The target is a DUF3592 domain-containing protein from Betaproteobacteria. Its site combines a helix face, a short stretch of strand and several loops, with aromatic and aliphatic side chains lying among arginines.

Target sequence: MSAGLQRTPPRSLLFAVWLLLGAPVLYYGAESIQGARDTLDSRHWPHVTGTIVKHETRGRRYCSVPVIHYTYVVRDNAFESSARVPGVEQCFRSEVASRVANSYPPGSSVRVYYDPQSPQNAALLPGYMTRSAWEGVVFFPMFFLGWLYWGSLLLKGLRSAPKVA

Starting minibinder, 66 residues: SKAANNFRYFLEQSRNPDGSYNREKVFGYAEDAVYIARLEPAQPGSMSDEGRELFEEFLRALAEVA

Co-folded model of the target and the binder:
């Protein structure tokens, strides 16, 4: 492991790094807020009767996700979706994921809640915020404020550091 | 009903041989139980009277271990 250089990095490099780190903070923050807005809006979504096509579970490293495929018709247009909740899916223990999936037998009827502005956006369980969705909404403001604070220190340093030589 | 079977499973897996409830197992199933109970308002008829009674029993178990 080499010893660190005694030179400070140029301020333009530090500002570039700060900007690069801001992109994922803004991207993931926007995703979290949009998911939460969709979840809250879904509480007022209209519904239609749809039909279950099939169900499955998809394994992850430590858990499983139930996936339920269904079809529905809105204003004479047919749609298909597999979203149970409007936002981030919940990952269950394998036995629970299977029980959830099996509660939707193929060919059975189901109430489908859809976004009237975009009917392809639908859910079976409107208004449900998963743990992952809550974590995003709570942690994003913290990361964003930290990012702004770091940027203010860089900007202050840029304004206050005259050339010595 | 399917909801009742899930709640019965959660209660059976959480019960100790002496009849008390295991705190860690009850808390471990709590989110799953709430998810299934949320299904009834969204999908009417998904839960029987037996399912509601078993969910209420699960909530009592949760309160006991809390």
């Amino acid at each position: 492991m080499s010893a660190g250089l005694q030179r400070t990095p140029p301020r333009s490099l530090l500002f570039a790094v700060w900007l690069l780190l801001g992109a994922p903070v803004l991207y993931y923050g926007a995703e979290s807020i949009q998911g939460a807005r969709d979840t809250l809006d879904s509480r007022h979504w209209p519904h239609v009767t749809g039909t279950i096509v099939k169900h499955e579970t998809r394994g992850r490293r430590y858990c499983s996700v139930p996936v339920i495929h269904y079809t529905y018709v809105v204003r004479d247009n047919a749609f298909e979706s597999s979203a149970r909740v409007p936002g981030v899916e919940q990952c269950f223990r394998s036995e629970v994921a299977s029980r959830v999936a099996n509660s939707y037998p193929p060919g059975s009827s189901v109430r489908v809640y859809y976004d009237p502005q975009s009917p392809q956006n639908a859910a079976l369980l409107p208004g449900y915020m998963t743990r992952s969705a809550w974590e995003g909404v709570v942690f994003f403001p913290m990361f964003f404020l930290g990012w702004l604070y770091w940027g203010s220190l860089l900007l202050k340093g840029l304004r206050s550091a005259p050339k010595v030589a | 009903s399917k909801a009742a079977n899930n709640f019965r499973y959660f209660l059976e897996q959480s019960r100790n041989p002496d009849g008390s409830y295991n705190r860690e197992k009850v808390f471990g199933y709590a989110e799953d139980a709430v998810y299934i109970a949320r299904l009834e308002p969204a999908q009417p008829g998904s839960m029987s009277d037996e399912g509601r009674e078993l969910f209420e029993e699960f909530l009592r178990a949760l309160a006991e271990v809390a």

Helix 1 of the binder lies against the target helix that carries Glu95, Val96, Arg99 and Ser103. Helix 2 runs from target Phe92 and Arg93, past the loop bearing Leu125 and Tyr128, to Arg111 and Tyr113 on the strand. All structures here are predictions, and every effect on binding is computed from them rather than measured. Each mutant is made from the best design so far, called the parent, and compared with it.

Versus the parent, R38M is predicted to bind worse. Binder Arg38, on helix 2, hydrogen-bonds to the backbone of target Pro126 and rests against Tyr128. Methionine is also long but has no side-chain donor, which may be the problem, although the mutant cannot be placed reliably on the target.

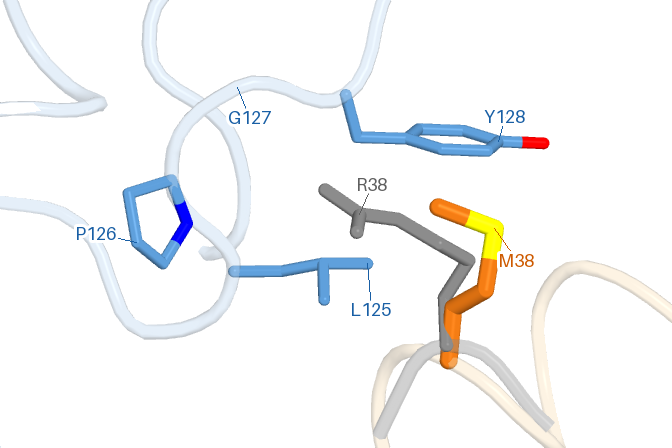
R38M overlaid on the parent's pose near target Pro126 and Tyr128, with the old side chain gray, the new one orange and target residues blue. In every panel, a dashed line is a polar contact in that particular model; the text follows the consensus of the predictions, so the two can differ.

Introducing Q43E into the binder decreases its predicted affinity. Binder Gln43 lies against target Arg111 and hydrogen-bonds to the backbones of Arg111 and Leu124. No dependable pose emerges for the mutant. Glutamate might seem a good partner for arginine, but it cannot donate a hydrogen bond to a backbone carbonyl as the amide can.

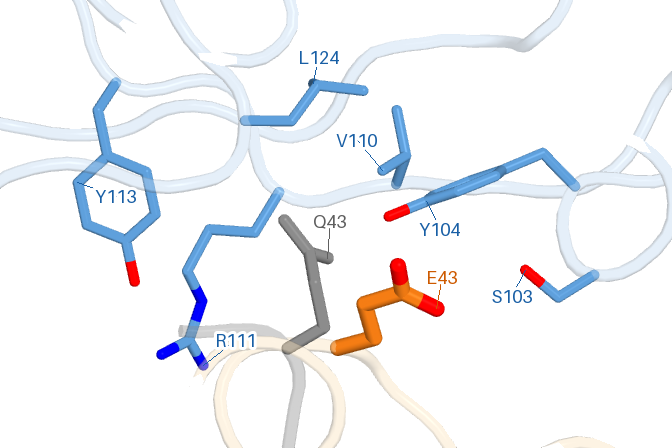
Q43E overlaid on the parent's pose near target Tyr104, Arg111 and Leu124.

With L39I/Q43Y, the binder's modelled hold on the target is looser. Binder Leu39 only grazes target Tyr104 and Leu125, whereas Gln43 makes backbone hydrogen bonds that a bulky ring is unlikely to reproduce. The mutant's placement is uncertain, and the effects of the two mutations cannot be separated.

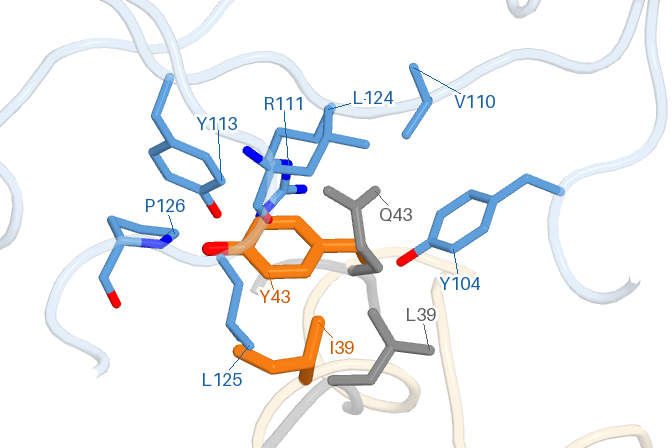
L39I/Q43Y overlaid on the parent's pose near target Tyr104, Arg111, Leu124 and Leu125.

Under K2G, predicted affinity goes down. Binder Lys2, on helix 1, leans on target Ser103. Glycine removes that side chain and tends to fray helices. Either could matter, and there is no trustworthy mutant pose to tell them apart.

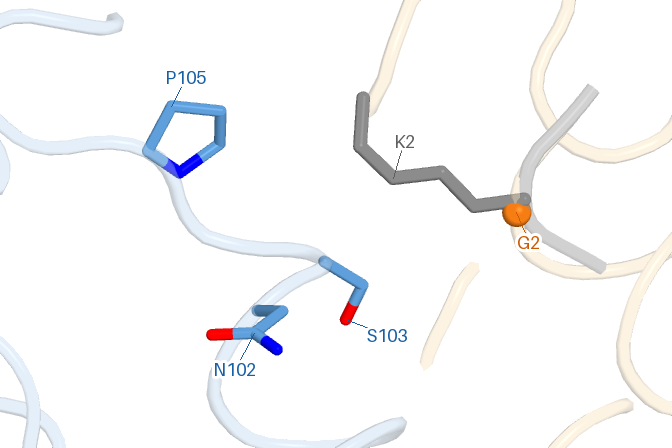
K2G overlaid on the parent's pose near target Asn102, Ser103 and Pro105.

Compared with the parent, G28E/A42Q is expected to bind worse. Binder Gly28 and Ala42 hydrogen-bond through their backbones to target Arg93 and Tyr113 respectively, and Ala42 also touches Leu125. Longer side chains could obstruct such close approaches, but the mutant's pose is unresolved and neither mutation is tested alone.

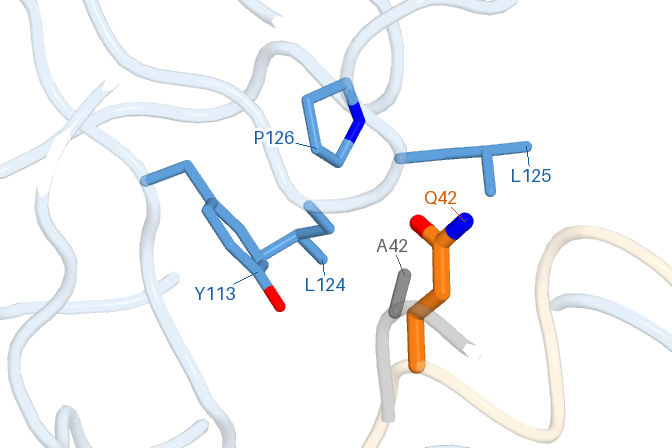
A42Q overlaid on the parent's pose near target Tyr113 and Leu125.

Introducing Y35K lowers the computed affinity. Binder Tyr35 hydrogen-bonds to target Arg84 and nestles among Phe92, Val100, Leu125 and Tyr128. Lysine replaces the ring with a flexible chain and would bring positive charge near an arginine. That is a plausible mismatch, though the new contacts cannot be assigned.

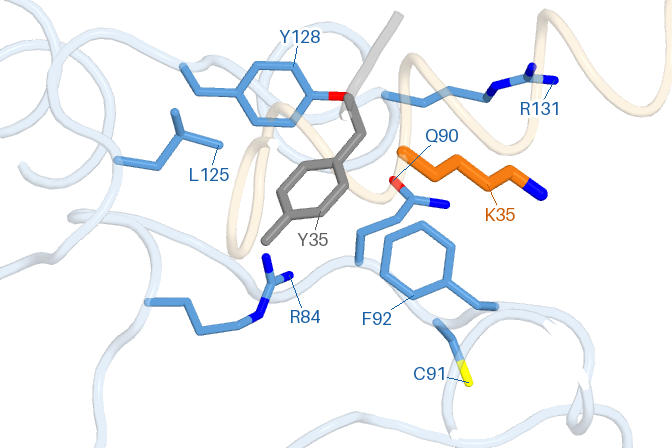
Y35K overlaid on the parent's pose near target Arg84, Phe92 and Tyr128.

The change F10D loosens the predicted hold. Binder Phe10 covers target Val96, and a small charged side chain is probably a poor partner for that nonpolar surface. The mutant finds no convincing position on the target.

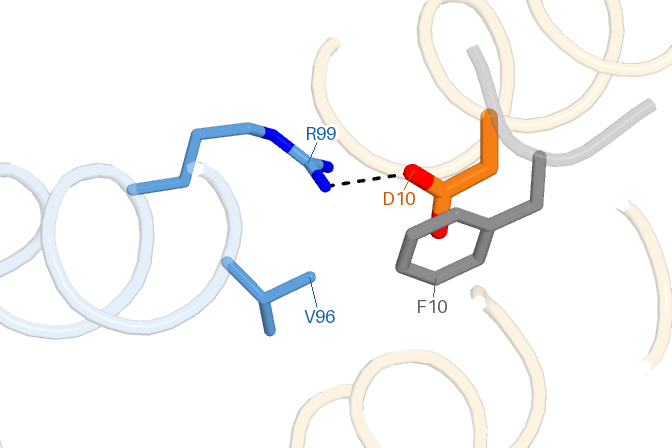
F10D beside target Val96 and Arg99.

Under N6L, predicted affinity goes up. Binder Asn6 touches target Arg99, while Leu6 reaches Val100 as well, suggesting that a hydrophobic side chain better suits this helix face. Elsewhere, binder Leu39 meets target Tyr128 and binder Glu40 forms a salt bridge with Arg84, while binder Asp32 and Tyr35 lose touch with Val96 and Leu125 respectively. This mutant replaces the starting design as the parent.

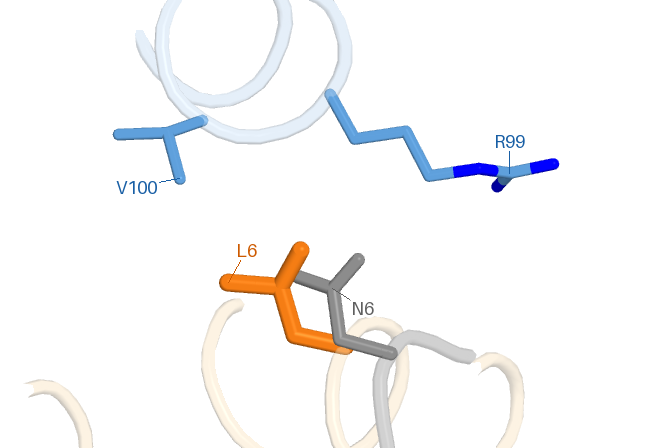
N6L beside target Arg99 and Val100.

Versus the new parent, A42K/P44N is predicted to bind far worse. Binder Ala42 fits against target Tyr113 and Leu125, with a backbone hydrogen bond to the tyrosine, and binder Pro44 touches Arg111. Lysine could crowd this spot or repel the arginine, but that is conjecture for a double mutant without a reliable pose.

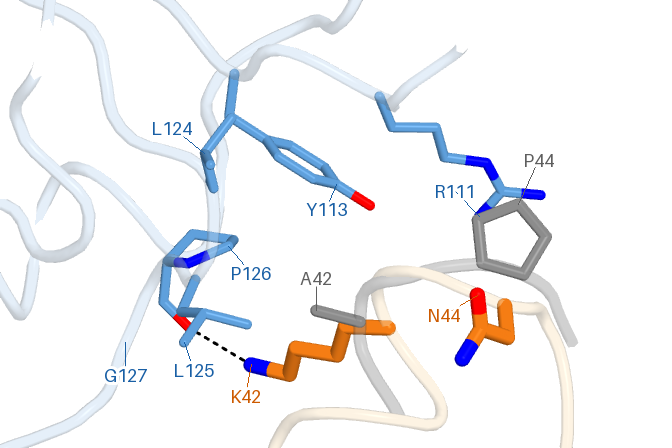
A42K/P44N beside target Arg111, Tyr113 and Leu125.

Introducing I36F leaves predicted affinity about unchanged. Binder Ile36 has no consistent target contact, whereas Phe36 reaches Phe92, Val96 and Val100. Binder Tyr35 regains its hydrogen bond to target Arg84, but Leu6 loses contact with target Arg99. The added packing brings no clear net benefit, and the parent is kept.

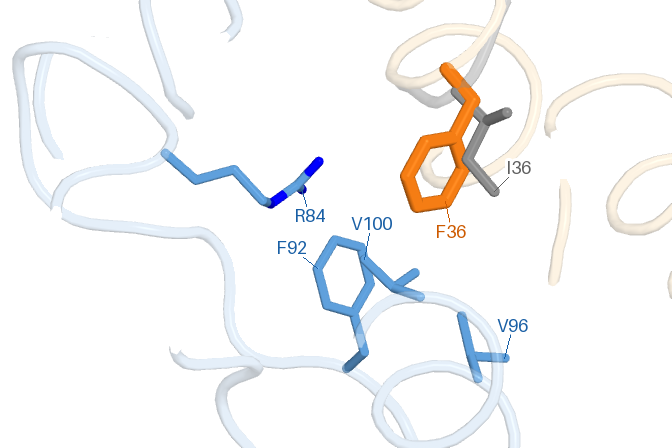
I36F beside target Arg84, Phe92, Val96 and Val100.

With Y35A, the modelled hold is looser. In this parent, binder Tyr35 lies against target Gln90, Tyr128 and Thr130, while alanine only brushes Tyr128. Binder Asp32 gains a salt bridge to target Arg93, and binder Glu40 loses its bridge to Arg84. The missing ring surface probably accounts for the decline.

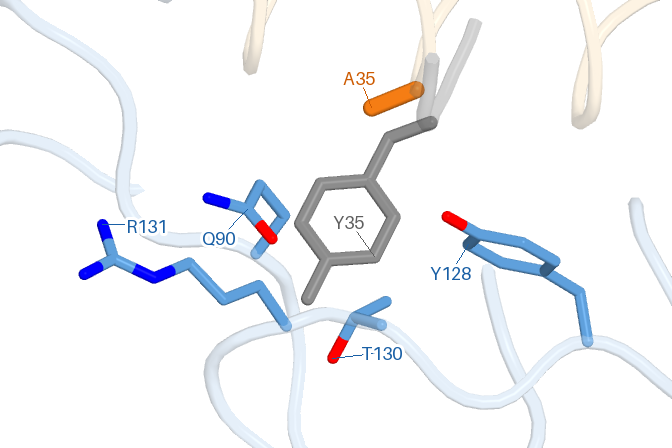
Y35A beside target Gln90, Tyr128 and Thr130.

Under Y9M/Y35S, predicted affinity falls sharply. Binder Tyr9 rests on target Glu95 and Arg99, and binder Tyr35 on Gln90, Tyr128 and Thr130, so each helix gives up an interface ring. The mutant cannot be positioned with confidence. The result fits the other losses at position 35, but the share due to Y9M is unknown.

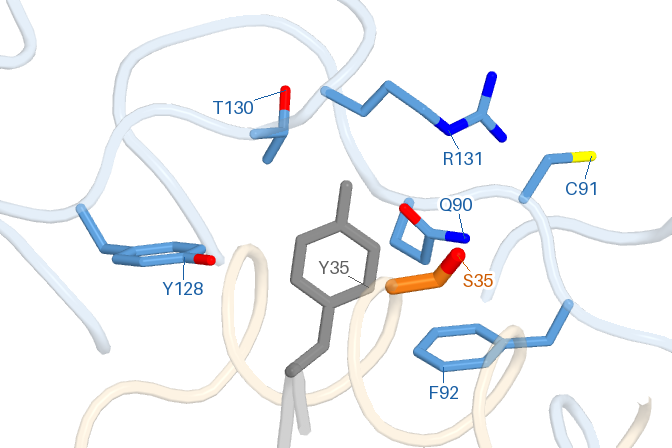
Y35S overlaid on the parent's pose near target Gln90, Tyr128 and Thr130.

Against the parent, P41E/P44N is predicted to bind better. Binder position 41 makes no lasting target contact before or after, and Asn44 only skims target Arg111, where proline packs. Binder Glu31 gains contact with target Gln90 and a hydrogen bond to the Arg131 backbone, and binder Tyr35 bonds to Arg84 again. Binder Leu6, Leu39 and Glu40 lose their respective contacts with target Val100, Tyr128 and Arg84. The mutated residues' own contacts do not explain the gain, though removing two prolines may let helix 2 settle differently. Both mutations are carried forward.

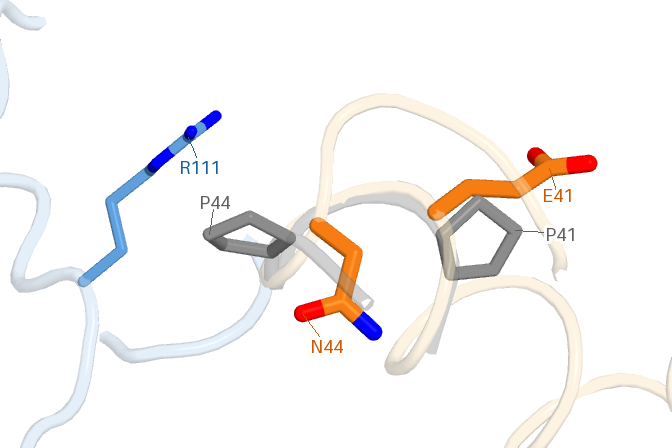
P41E/P44N with target Arg111.

Introducing L6F/I36F increases predicted affinity. Binder Leu6 touches only target Arg99 in this parent, and Phe6 adds Val100. Binder Ile36 scarcely reaches Val100, while Phe36 covers it along with target Phe92 and Val96. Binder Lys2 loses a hydrogen bond to the Ser103 backbone, and binder Phe10 and Leu39 lose contact with Val96 and Tyr104 respectively. The two rings may jointly cover the hydrophobic patch, but neither can take sole credit, since I36F is neutral in an earlier parent and L6F is not tested alone. This mutant becomes the parent.

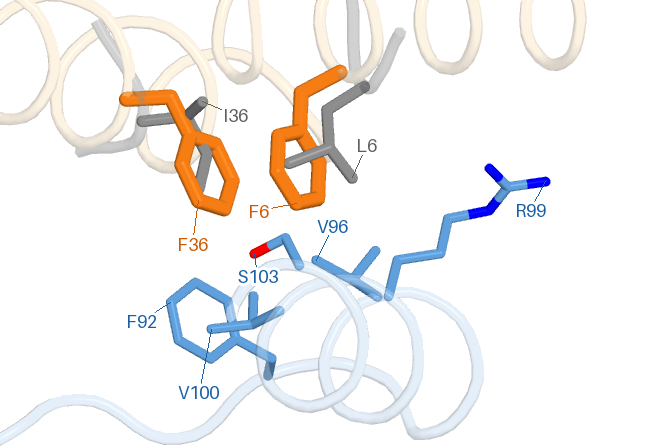
L6F/I36F beside target Phe92, Val96, Arg99 and Val100.

The change R38N makes the predicted hold neither appreciably tighter nor looser. Binder Arg38 and Asn38 both lie against target Leu125 and Tyr128. In this parent the arginine has no hydrogen bond to target Pro126 to lose, which may explain the contrast with R38M. The mutation is not kept.

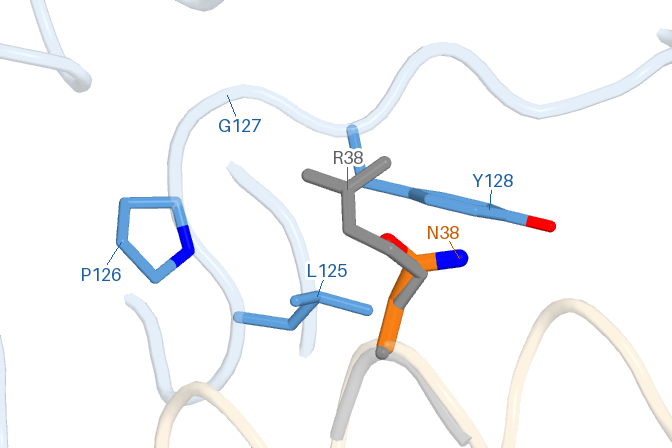
R38N beside target Leu125, Pro126 and Tyr128.

Under Y35L/Q43E, computed affinity drops steeply. Binder Leu35 still touches target Phe92 and Tyr128, but loses Gln90, Leu125 and the hydrogen bond to Arg84. Binder Glu43 abandons target Arg111 and Leu124 to lie against Tyr104 and hydrogen-bond with it. Binder Leu39 also leaves Leu124, and the backbone of binder Ala42 loses its bond to Arg111. Q43E is unfavorable alone in the starting design, but both mutations may contribute here.

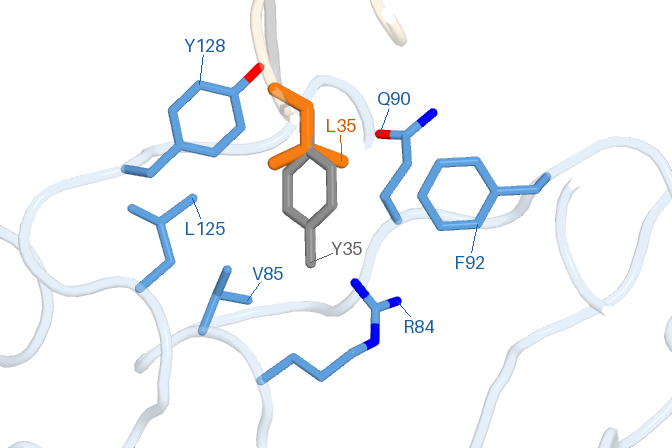
Y35L beside target Arg84, Phe92, Leu125 and Tyr128.

Versus the parent, E31D/R38I is expected to bind far worse. Binder Asp31 keeps the salt bridge that Glu31 makes with target Arg131, but not the hydrogen bond to its backbone. Binder Ile38 retains the contacts with target Leu125 and Tyr128. Binder Phe10 regains Val96, while binder Leu39 and Ala42 part from Leu124 and Leu125 respectively. Aspartate's shorter reach or isoleucine's branching within the helix could be responsible.

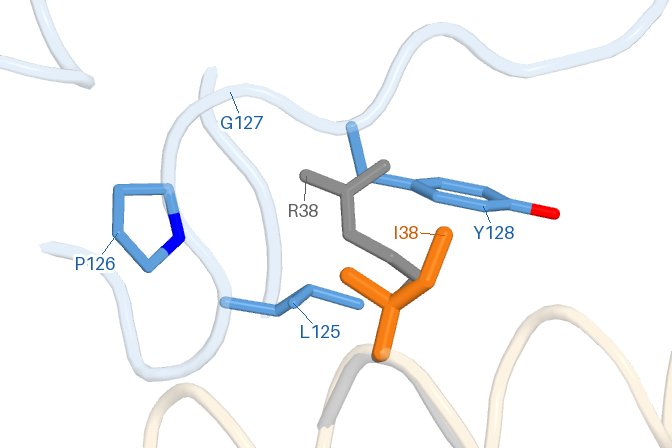
R38I beside target Leu125, Pro126 and Tyr128.

Introducing E31W/D32V greatly decreases predicted affinity. Binder Glu31 engages both the charge and the backbone of target Arg131, and binder Asp32 touches Phe92. The mutant has no credible pose. Removing two acids beside an arginine-rich surface is a likely cause, though tryptophan's bulk may also interfere.

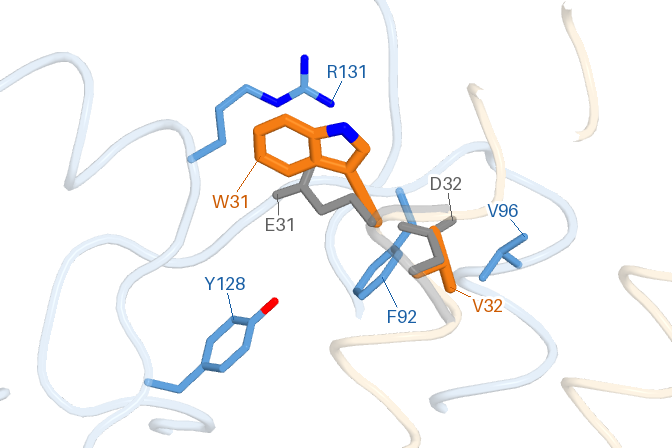
E31W/D32V overlaid on the parent's pose near target Phe92 and Arg131.

The best design overall is N6F/I36F/P41E/P44N relative to the start. It is predicted to bind far better than the starting design, and its interface is modelled with confidence.

Final sequence: SKAANFFRYFLEQSRNPDGSYNREKVFGYAEDAVYFARLEEAQNGSMSDEGRELFEEFLRALAEVA

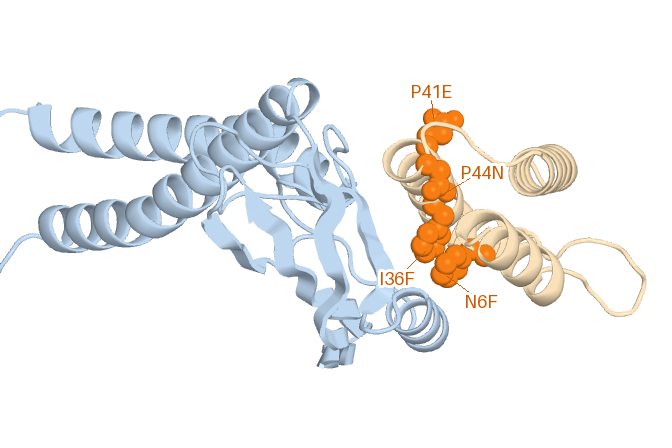
The final complex, with the target pale blue, the binder pale orange and side chains that differ from the start as orange spheres.

The predictions favor a binder that covers target Phe92, Val96 and Val100 with hydrophobic side chains. Leucine improves on asparagine at binder position 6, and phenylalanines at 6 and 36 together do better still. Position 35 favors tyrosine, whose ring lies among target Phe92, Leu125 and Tyr128 while its hydroxyl can reach Arg84. Every mutant that replaces it fares worse.

Around this core, the predictions favor specific polar partners: glutamine at binder position 43 for the backbones of target Arg111 and Leu124, and probably glutamate at 31 for Arg131. Alanine appears to suit the close approach of position 42 to target Tyr113, although the evidence at 31 and 42 comes only from double mutants. Position 38 accepts arginine or asparagine in the final background, and replacing the prolines at 41 and 44 together is favorable. The changes to avoid, on these predictions, are an acid at binder position 10 or 43, glycine at 2 and loss of the tyrosine at 35, and more tentatively a long side chain at 42 or nonpolar ones at 31, 32 and 38.